Designing a nanobody against an Rpn family nuclease

The target is an Rpn family recombination-promoting nuclease/putative transposase from Bacillota, possibly a single domain of it.

Target sequence: MKIQNPHDKFFKETFGNVEVTKDFLNNYLPQNIMNVIDMNTLEPQKDSFINEELQEGFSDMLFKVNINKKEGYIYFVFEHKSYTSIDIAFQLLKYMIEIWESKIKKEKTDKLPMIIPLVIYHGKGS

Starting nanobody, numbered sequentially along the chain: QVQLQESGGGLVQAGGSLRLSCAASGSTGKIPLMGWYRQAPGKQREFVAISGSRAPNYAGSVKGRFTISRDNAKNTVYLQMNSLEPEDTAVYYCNVLVAGYLYWGQGTQVTVSA

This is the structural model for those sequences.
Amino acid sequence: MKIQNPHDKFFKETFGNVEVTKDFLNNYLPQNIMNVIDMNTLEPQKDSFINEELQEGFSDMLFKVNINKKEGYIYFVFEHKSYTSIDIAFQLLKYMIEIWESKIKKEKTDKLPMIIPLVIYHGKGS
Amino acid sequence: QVQLQESGGGLVQAGGSLRLSCAASGSTGKIPLMGWYRQAPGKQREFVAISGSRAPNYAGSVKGRFTISRDNAKNTVYLQMNSLEPEDTAVYYCNVLVAGYLYWGQGTQVTVSA
């Protein structure tokens, strides 16, 4: 029996509860961003963009949400291992491109929805 | 950086109660999420309870028996555990999410004897 990665399980159990995610966002995002997000439309998506080779270091969750009355997304990434900031920025850009590519293909649109990326790091205090 | 200190664990008979505490130090900002997880021997760490600015959330196995609360002035989260069962035996870990970082405590042992 394969034991699920405990960091991935923590992340998905915590933020898979939509009310927990709303609470986190209300406390973390700047007010000018919060003013344009309709939190009542926040909806978890099944999609995952982290490939098998990266799953040891990352977990992700995608949420659909209306931003300025248009379809947008919040993309959570949880980094299990300490990477340099350059590594995480490159990986995040790659995933955002994959999200856009997926939506263009599925919806046959030439418009790119807004994606708000959020990274949660493993803290070194324990 | 943030340090977490758990306390309140111990040995208790089935049906008994314990109250766990976890104090966060080093942070001077808001702590939007504080929670409790547990790990029984040979098992994966599992969710117990989480507290934010909204109503708390509980694992189904502890709902009605456990109550999470927090004292924001002391940056401390509590877990009141009532009607304890032997299956609640585990190391209990607190965690906090601060400024995009997730921190874990070192854990406190709770042992519930039949």
């Amino acid at each position: 029996m394969k034991i699920q990665n405990p960091h991935d399980k923590f992340f998905k159990e915590t933020f898979g509860n939509v009310e927990v995610t709303k609470d986190f966002l209300n406390n973390y995002l700047p007010q000018n961003i919060m003013n344009v997000i309709d939190m009542n439309t926040l909806e978890p998506q099944k999609d995952s963009f982290i490939n098998e080779e990266l799953q040891e270091g990352f977990s992700d969750m995608l949420f659909k949400v209306n931003i300025n009355k248009k379809e947008g997304y919040i993309y959570f990434v949880f980094e299990h291992k300490s990477y340099t900031s350059i590594d995480i920025a490159f990986q995040l850009l790659k995933y955002m491109i994959e999200i856009w590519e997926s939506k263009i293909k599925k919806e046959k649109t030439d418009k790119l929805p807004m994606i708000i990326p959020l990274v949660i790091y493993h803290g070194k205090g324990s | 950086q943030v340090q977490l200190q758990e306390s309140g664990g111990g040995l208790v008979q089935a049906g008994g109660s314990l109250r766990l505490s976890c104090a966060a130090s080093g942070s001077t900002g808001k702590i939007p999420l504080m929670g409790w997880y547990r790990q029984a021997p040979g098992k994966q760490r599992e969710f117990v309870a989480i507290s934010g600015s909204r109503a708390p959330n509980y694992a189904g196995s502890v709902k009605g028996r456990f109550t999470i609360s927090r004292d924001n002035a002391k940056n401390t989260v509590y877990l009141q555990m009532n009607s304890l069962e032997p299956e609640d035996t585990a190391v209990y870990y607190c965690n906090v999410l601060v400024a995009g970082y997730l921190y874990w405590g070192q854990g406190t042992q709770v042992t519930v004897s039949a």

Every structure and binding outcome here is computed, and none has been measured.

Trial 1. May I ask whether N57->M, in the binder's CDR2, is bad news for binding? Prediction: yes, it is bad news. A polar amide becomes a flexible, hydrophobic side chain, but neither design docks convincingly, so contacts cannot explain the decline. The starting design remains the incumbent.

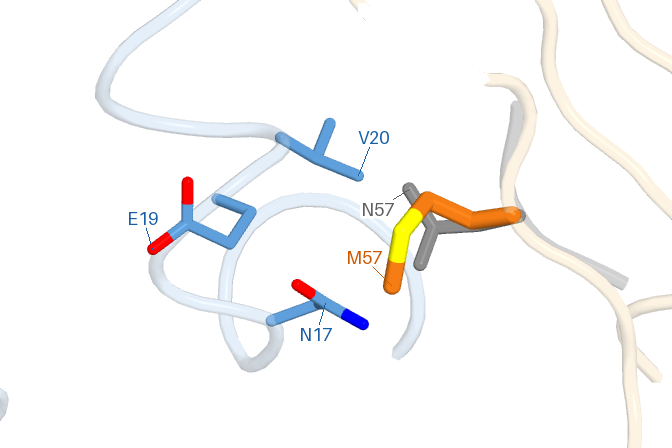
N57->M with target N17, E19 and V20; close-ups show the old side chain in gray, the new in orange and target residues in blue. The close-ups each come from a single predicted structure, whose polar contacts are dashed; a bond that most other predictions lack is treated as absent in the text.

Trial 2. Does Y103->Q, in CDR3, retain, exceed or fall short of the incumbent's binding? Prediction: it falls short. An aromatic ring gives way to an amide, again with no reliable binding geometry to interpret. Y103 stays.

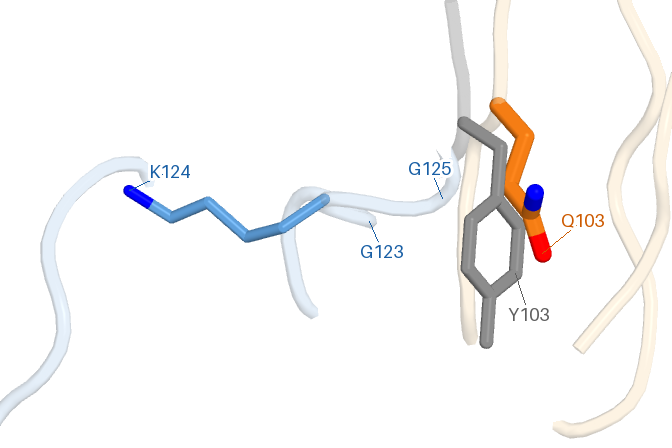
Y103->Q with target Y121's neighboring loop residues G123, K124 and G125.

Trial 3. What is the verdict on Y101->R, also in CDR3? Prediction: detrimental. The swap trades a ring for a long, positively charged side chain. The binder's placement remains uncertain, leaving the cause open, and Y101 is kept.

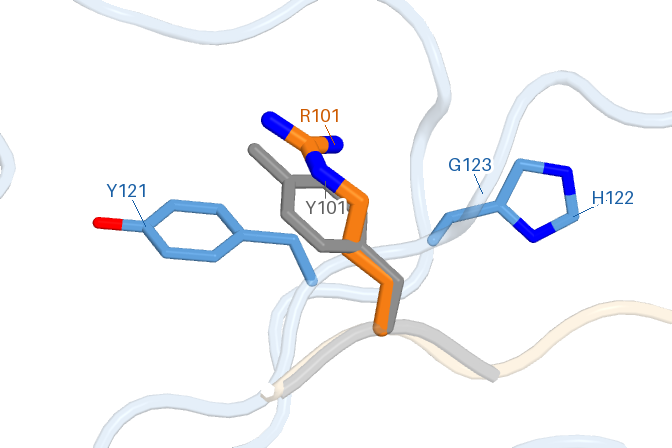
Y101->R with target Y121, H122 and G123.

Trial 4. Are G52->E and S53->N in CDR2, together with L97->Y in CDR3, bad news for binding? Prediction: yes, they are. All three add bulk and one adds charge, but no credible complex emerges and none can be blamed individually. The incumbent stands.

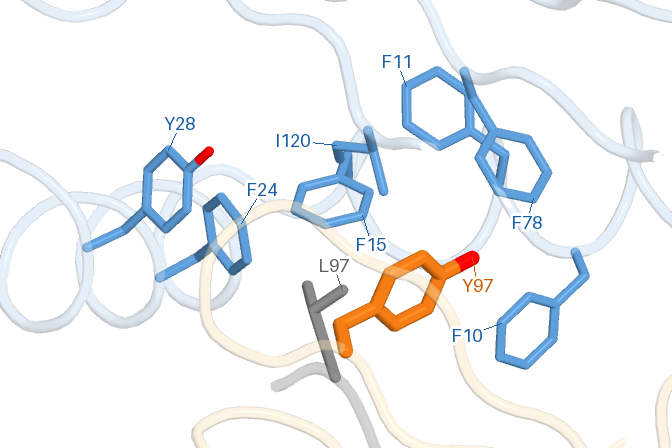
L97->Y with target F10, F11, F15, F24, Y28, F78 and I120.

Trial 5. How does a variant with R54->Y in CDR2 and G100->N and L102->F in CDR3 compare with the incumbent? Prediction: it exceeds the incumbent's binding. A defined complex now appears. Binder Y54 rests against target K22 and D23 and hydrogen-bonds to N26. Binder N100 lies against target Y28 and I120, with its side chain hydrogen-bonded to the backbone of V119. Binder F102 sits among target F10, F15, F78 and I120, a hydrophobic cluster well suited to a phenyl ring. The backbones also pair, binder N100 with target Y121, and binder F102 with target Y121 and G123. This trial alone cannot divide the credit, and all three swaps enter the new incumbent.

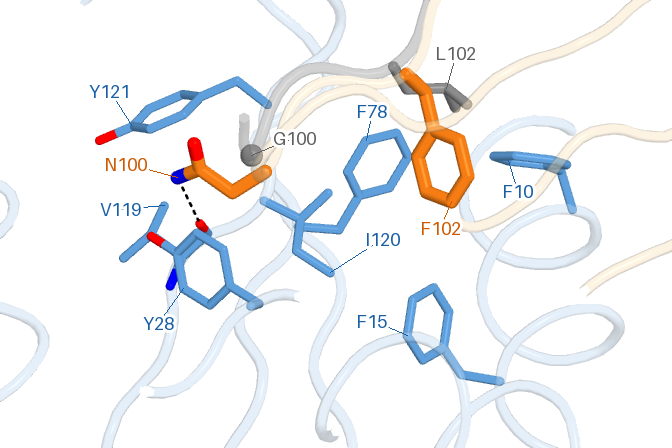
L102->F and G100->N with target F10, F15, Y28, F78, V119, I120 and Y121.

Trial 6. Your verdict on L97->S, A99->Y and F102->L, all in CDR3? Prediction: detrimental. In the incumbent, binder L97 leans on target F24, A99 just grazes target F24 and Y28, and F102 occupies the hydrophobic cluster. The variant has no dependable docking position. Shrinking two hydrophobic side chains while enlarging a third residue may spoil the fit, though the effects cannot be separated. All three are dropped.

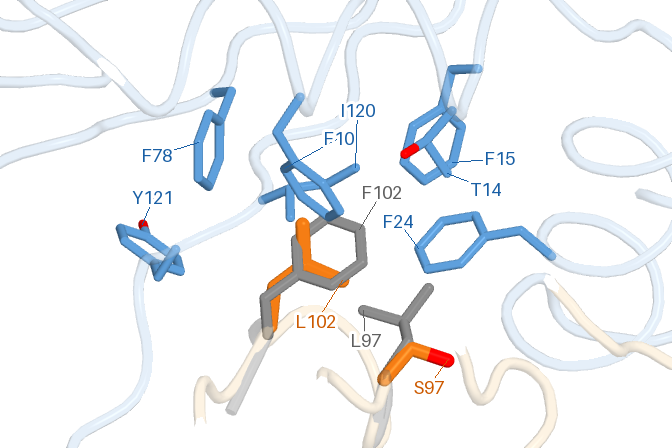
F102->L and L97->S with target F10, T14, F15, F24, F78, I120 and Y121.

Trial 7. Would F102->M on its own be bad news? Prediction: yes, binding weakens. Binder M102 keeps the backbone bonds to target Y121 and G123, but of the ring's packing partners it holds only F78, losing F10, F15 and I120. Elsewhere, binder L33 reaches target F15, S53 hydrogen-bonds to target D23, and Y54 meets target E19, yet these gains do not compensate. The cluster seems to favor phenylalanine's flat shape as well as its hydrophobicity, and F102 stays.

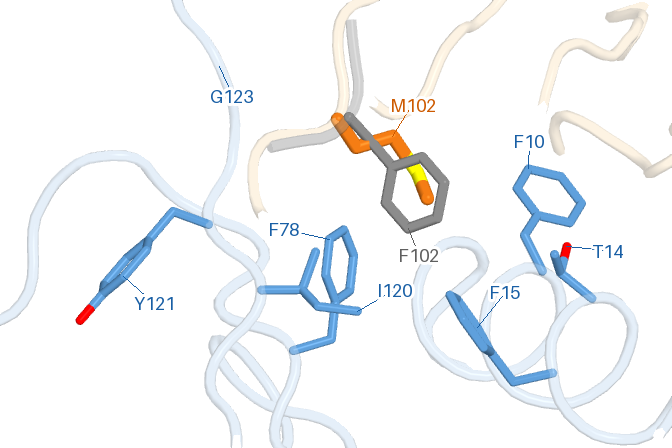
F102->M with target F10, T14, F15, F78, I120, Y121 and G123.

Trial 8. Does F102->D retain, exceed or fall short of the incumbent's binding? Prediction: it falls far short. The ring's contacts with target F10, F15, F78 and I120 give way to an unresolved complex. Aspartate is probably too short to fill the space, and burying its charge among nonpolar groups would be costly. The incumbent holds.

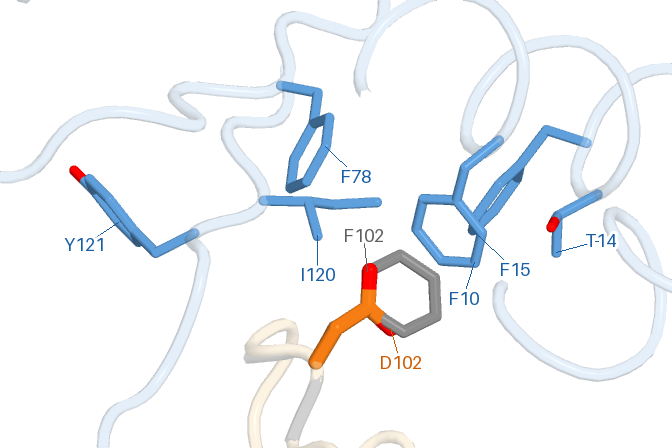
F102->D, laid onto the earlier design's pose, with target F10, T14, F15, F78, I120 and Y121.

Trial 9. And the verdict on returning to glycine with N100->G? Prediction: severely detrimental. The binder no longer settles in a clear position, which shows that N100 matters in its own right. Glycine has no side chain to pack against target Y28 and I120 or bond to the V119 backbone, and its flexibility may loosen the pairing with target Y121. N100 is kept.

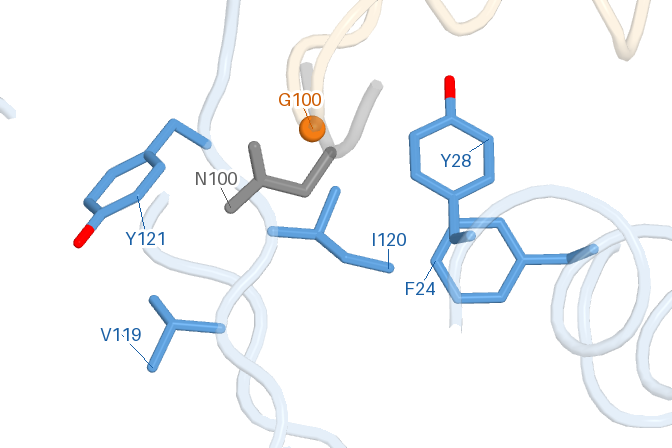
N100->G with target F24, Y28, V119, I120 and Y121.

Trial 10. May I ask whether N100->L is bad news? Prediction: yes, very bad news. Leucine is close to asparagine in size and could in principle pack on target Y28 and I120, yet the docking becomes unreliable. Like glycine, it lacks the amide that bonds to the backbone of target V119, suggesting that this polar link is central. The swap is discarded.

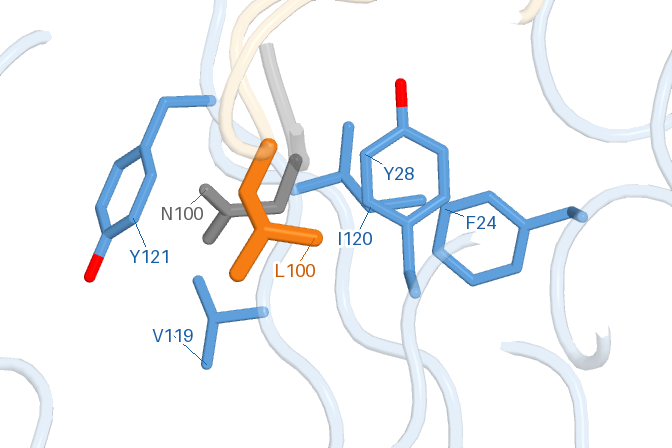
N100->L with target F24, Y28, V119, I120 and Y121.

Trial 11. Where does Y103->D leave binding relative to the incumbent? Prediction: it falls short. Binder Y103 lies along target G123 and K124, whereas the aspartate variant yields no trustworthy complex. An acid might seem a natural partner for that lysine, but the ring's broad surface apparently serves better. Y103 remains.

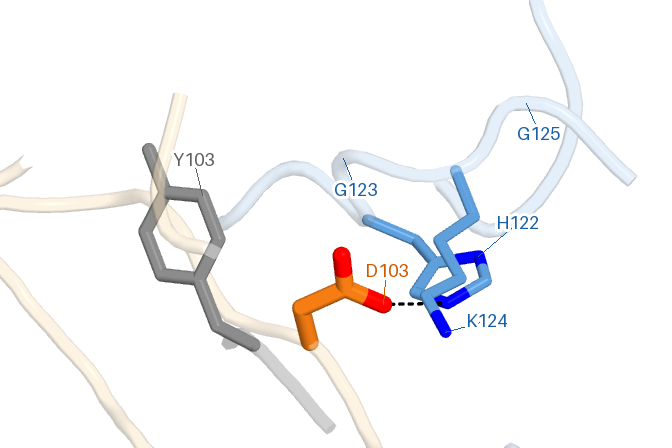
Y103->D with target H122, G123, K124 and G125.

Trial 12. What is the verdict on L33->R in CDR1, combined with N100->Y and F102->W? Prediction: severely detrimental. Binder L33 packs against target V20 and D23 in the incumbent, while N100 and F102 anchor CDR3. With all three enlarged, no clear placement survives. Crowding, the new charge and the missing amide are all plausible causes, and none of the swaps is kept.

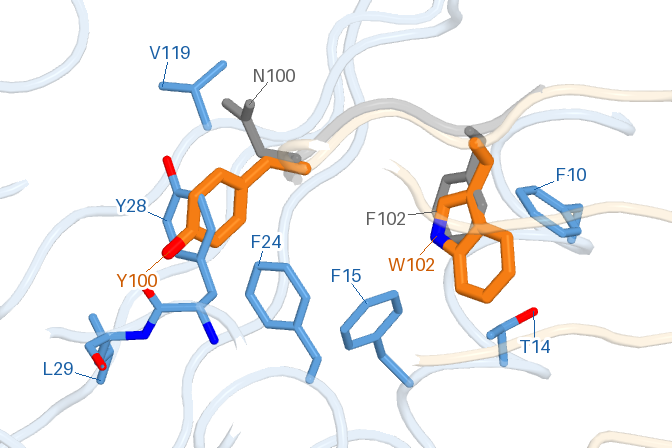
F102->W and N100->Y, laid onto the earlier design's pose, with target F10, T14, F15, F24, Y28, L29 and V119.

Trial 13. Is P56->K, in CDR2, bad news for binding? Prediction: no, it is very good news. Neither residue makes lasting contact with the target, so direct contacts do not explain the gain. The changes lie in CDR1, where binder P32 shifts from target N27 to F24, and binder L33 picks up target F15 and F24. Removing proline's backbone constraint may let the loops seat better. K56 joins the incumbent.

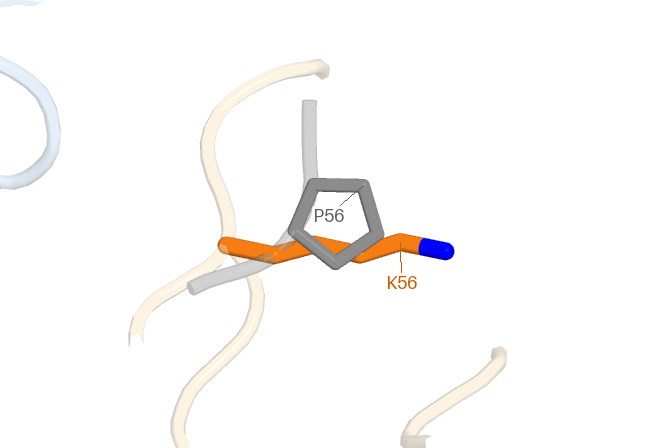
P56->K, with no target residue close enough to be drawn.

Trial 14. Do I50->L, S53->H and A55->K, all in CDR2, retain, exceed or fall short of the incumbent's binding? Prediction: they fall short. Binder L50 adds target T14 to its contact with V20, and K55 keeps alanine's contacts with target E19, V20 and D23. Binder H53 keeps a backbone bond to target D23 and touches N27, but forfeits serine's side-chain hydrogen bonds to both. Binder F102 gains target T14, while L33 loses target V20. The missing hydrogen bonds are a possible cause, though not an isolated one. The incumbent is unchanged.

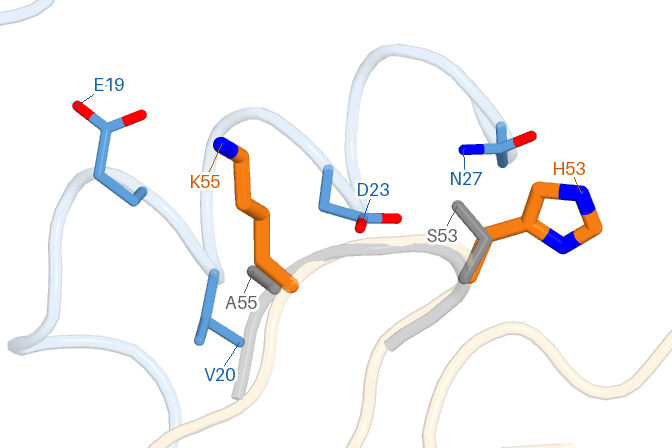
A55->K and S53->H with target E19, V20, D23 and N27.

Trial 15. Your verdict on P32->S, in CDR1? Prediction: beneficial. Proline packs against target F24, whereas serine only brushes F24 and N27. Binder L33 also loses target F24, I50 loses target V20, and S53 gives up its side-chain bond to target D23. In exchange, binder F102 reaches target H122, and framework W104 hydrogen-bonds to the H122 backbone and packs on target K124. A more pliable CDR1 may let the binder settle against this target loop. S32 is carried into the incumbent.

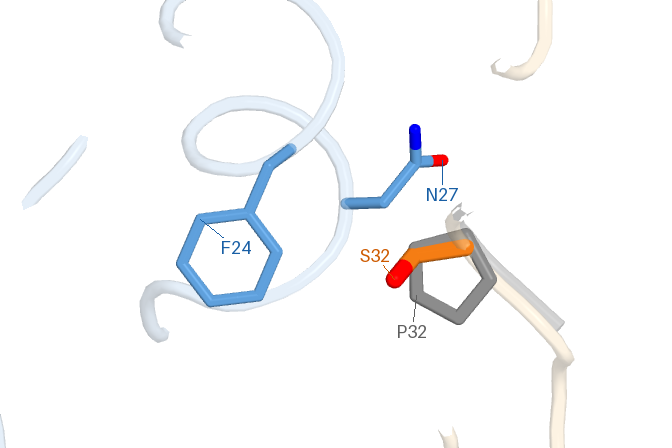
P32->S with target F24 and N27.

Trial 16. Would Y54->F be bad news? Prediction: no, neither good nor bad. Removing the hydroxyl costs a hydrogen bond to the backbone of target D23. However, binder F54 keeps its own backbone bond to D23 and packs on target K22 and D23, while binder S32 gains contact with target N27. The hydroxyl appears dispensable, but with no clear gain the incumbent keeps Y54.

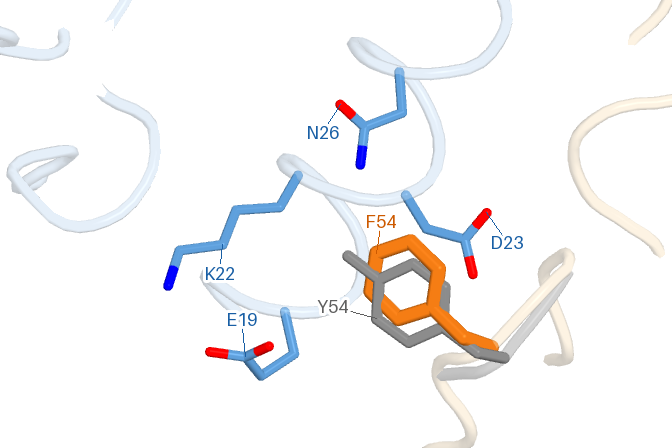
Y54->F with target E19, K22, D23 and N26.

Trial 17. How does a variant with L33->F, L97->M and Y101->P measure up to the incumbent? Prediction: its binding falls far short. Binder F33 keeps target V20 and trades F15 for D23 and F24. Binder M97 adds target I120 to F24, and P101 adds target H122 to Y121 and G123. Binder I50 and S53 recover their contacts with target V20 and D23. However, binder N100 now bonds to the target Y121 backbone through its side chain instead of its own backbone, F102 loses target H122, and W104 loses its hydrogen bond there. Proline may distort the backbone pairing, although the three swaps cannot be disentangled. None is kept.

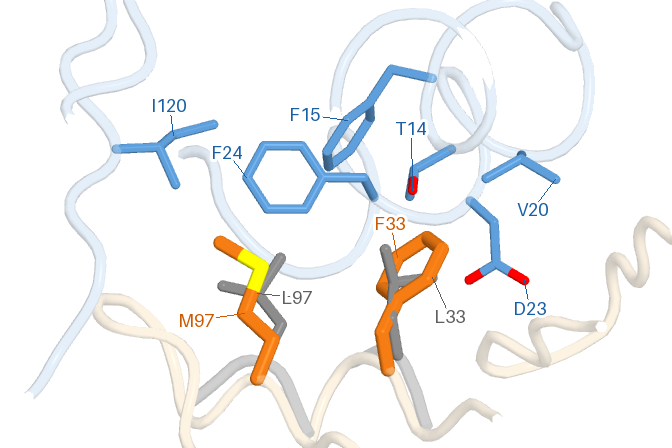
L33->F and L97->M with target T14, F15, V20, D23, F24 and I120.

The best design overall comes from trial 15 and carries P32->S, R54->Y, P56->K, G100->N and L102->F. Its modelled interface is well defined, and it is predicted to bind far better than the start.

Final sequence: QVQLQESGGGLVQAGGSLRLSCAASGSTGKISLMGWYRQAPGKQREFVAISGSYAKNYAGSVKGRFTISRDNAKNTVYLQMNSLEPEDTAVYYCNVLVANYFYWGQGTQVTVSA

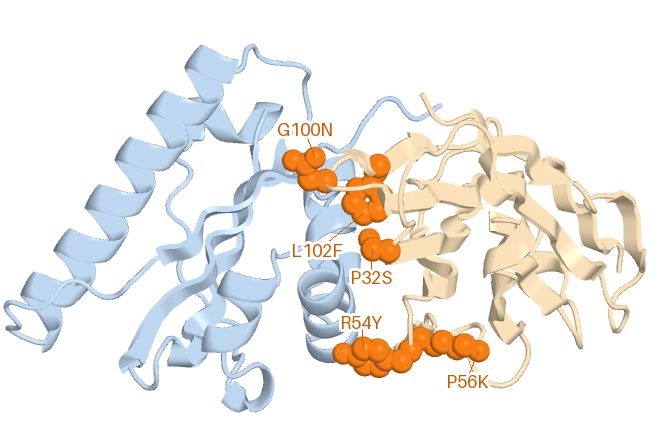
The final complex, with the target in pale blue, the binder in pale orange and side chains that differ from the start as orange spheres.

So what does this target want? The predictions favor a CDR3 that pairs its backbone with target Y121 and carries two anchors. One is phenylalanine at binder position 102, against target F10, F11, F15, I120 and H122. The other is asparagine at 100, whose amide reaches the target V119 backbone. Around them, binder L97 covers target F24, while the rings of Y101, Y103 and W104 suit the stretch from target Y121 to G125.

Along the target's helices, the favored design puts binder L33 against F15 and V20, a small polar S53 near D23 and N27, and either tyrosine or phenylalanine at 54 beside D23. Serine at binder position 32 and lysine at 56 are preferred to proline, apparently for indirect reasons. The predictions advise against methionine or aspartate at 102, glycine or leucine at 100, aspartate at 103, and added contacts that come at the expense of CDR3's backbone pairing.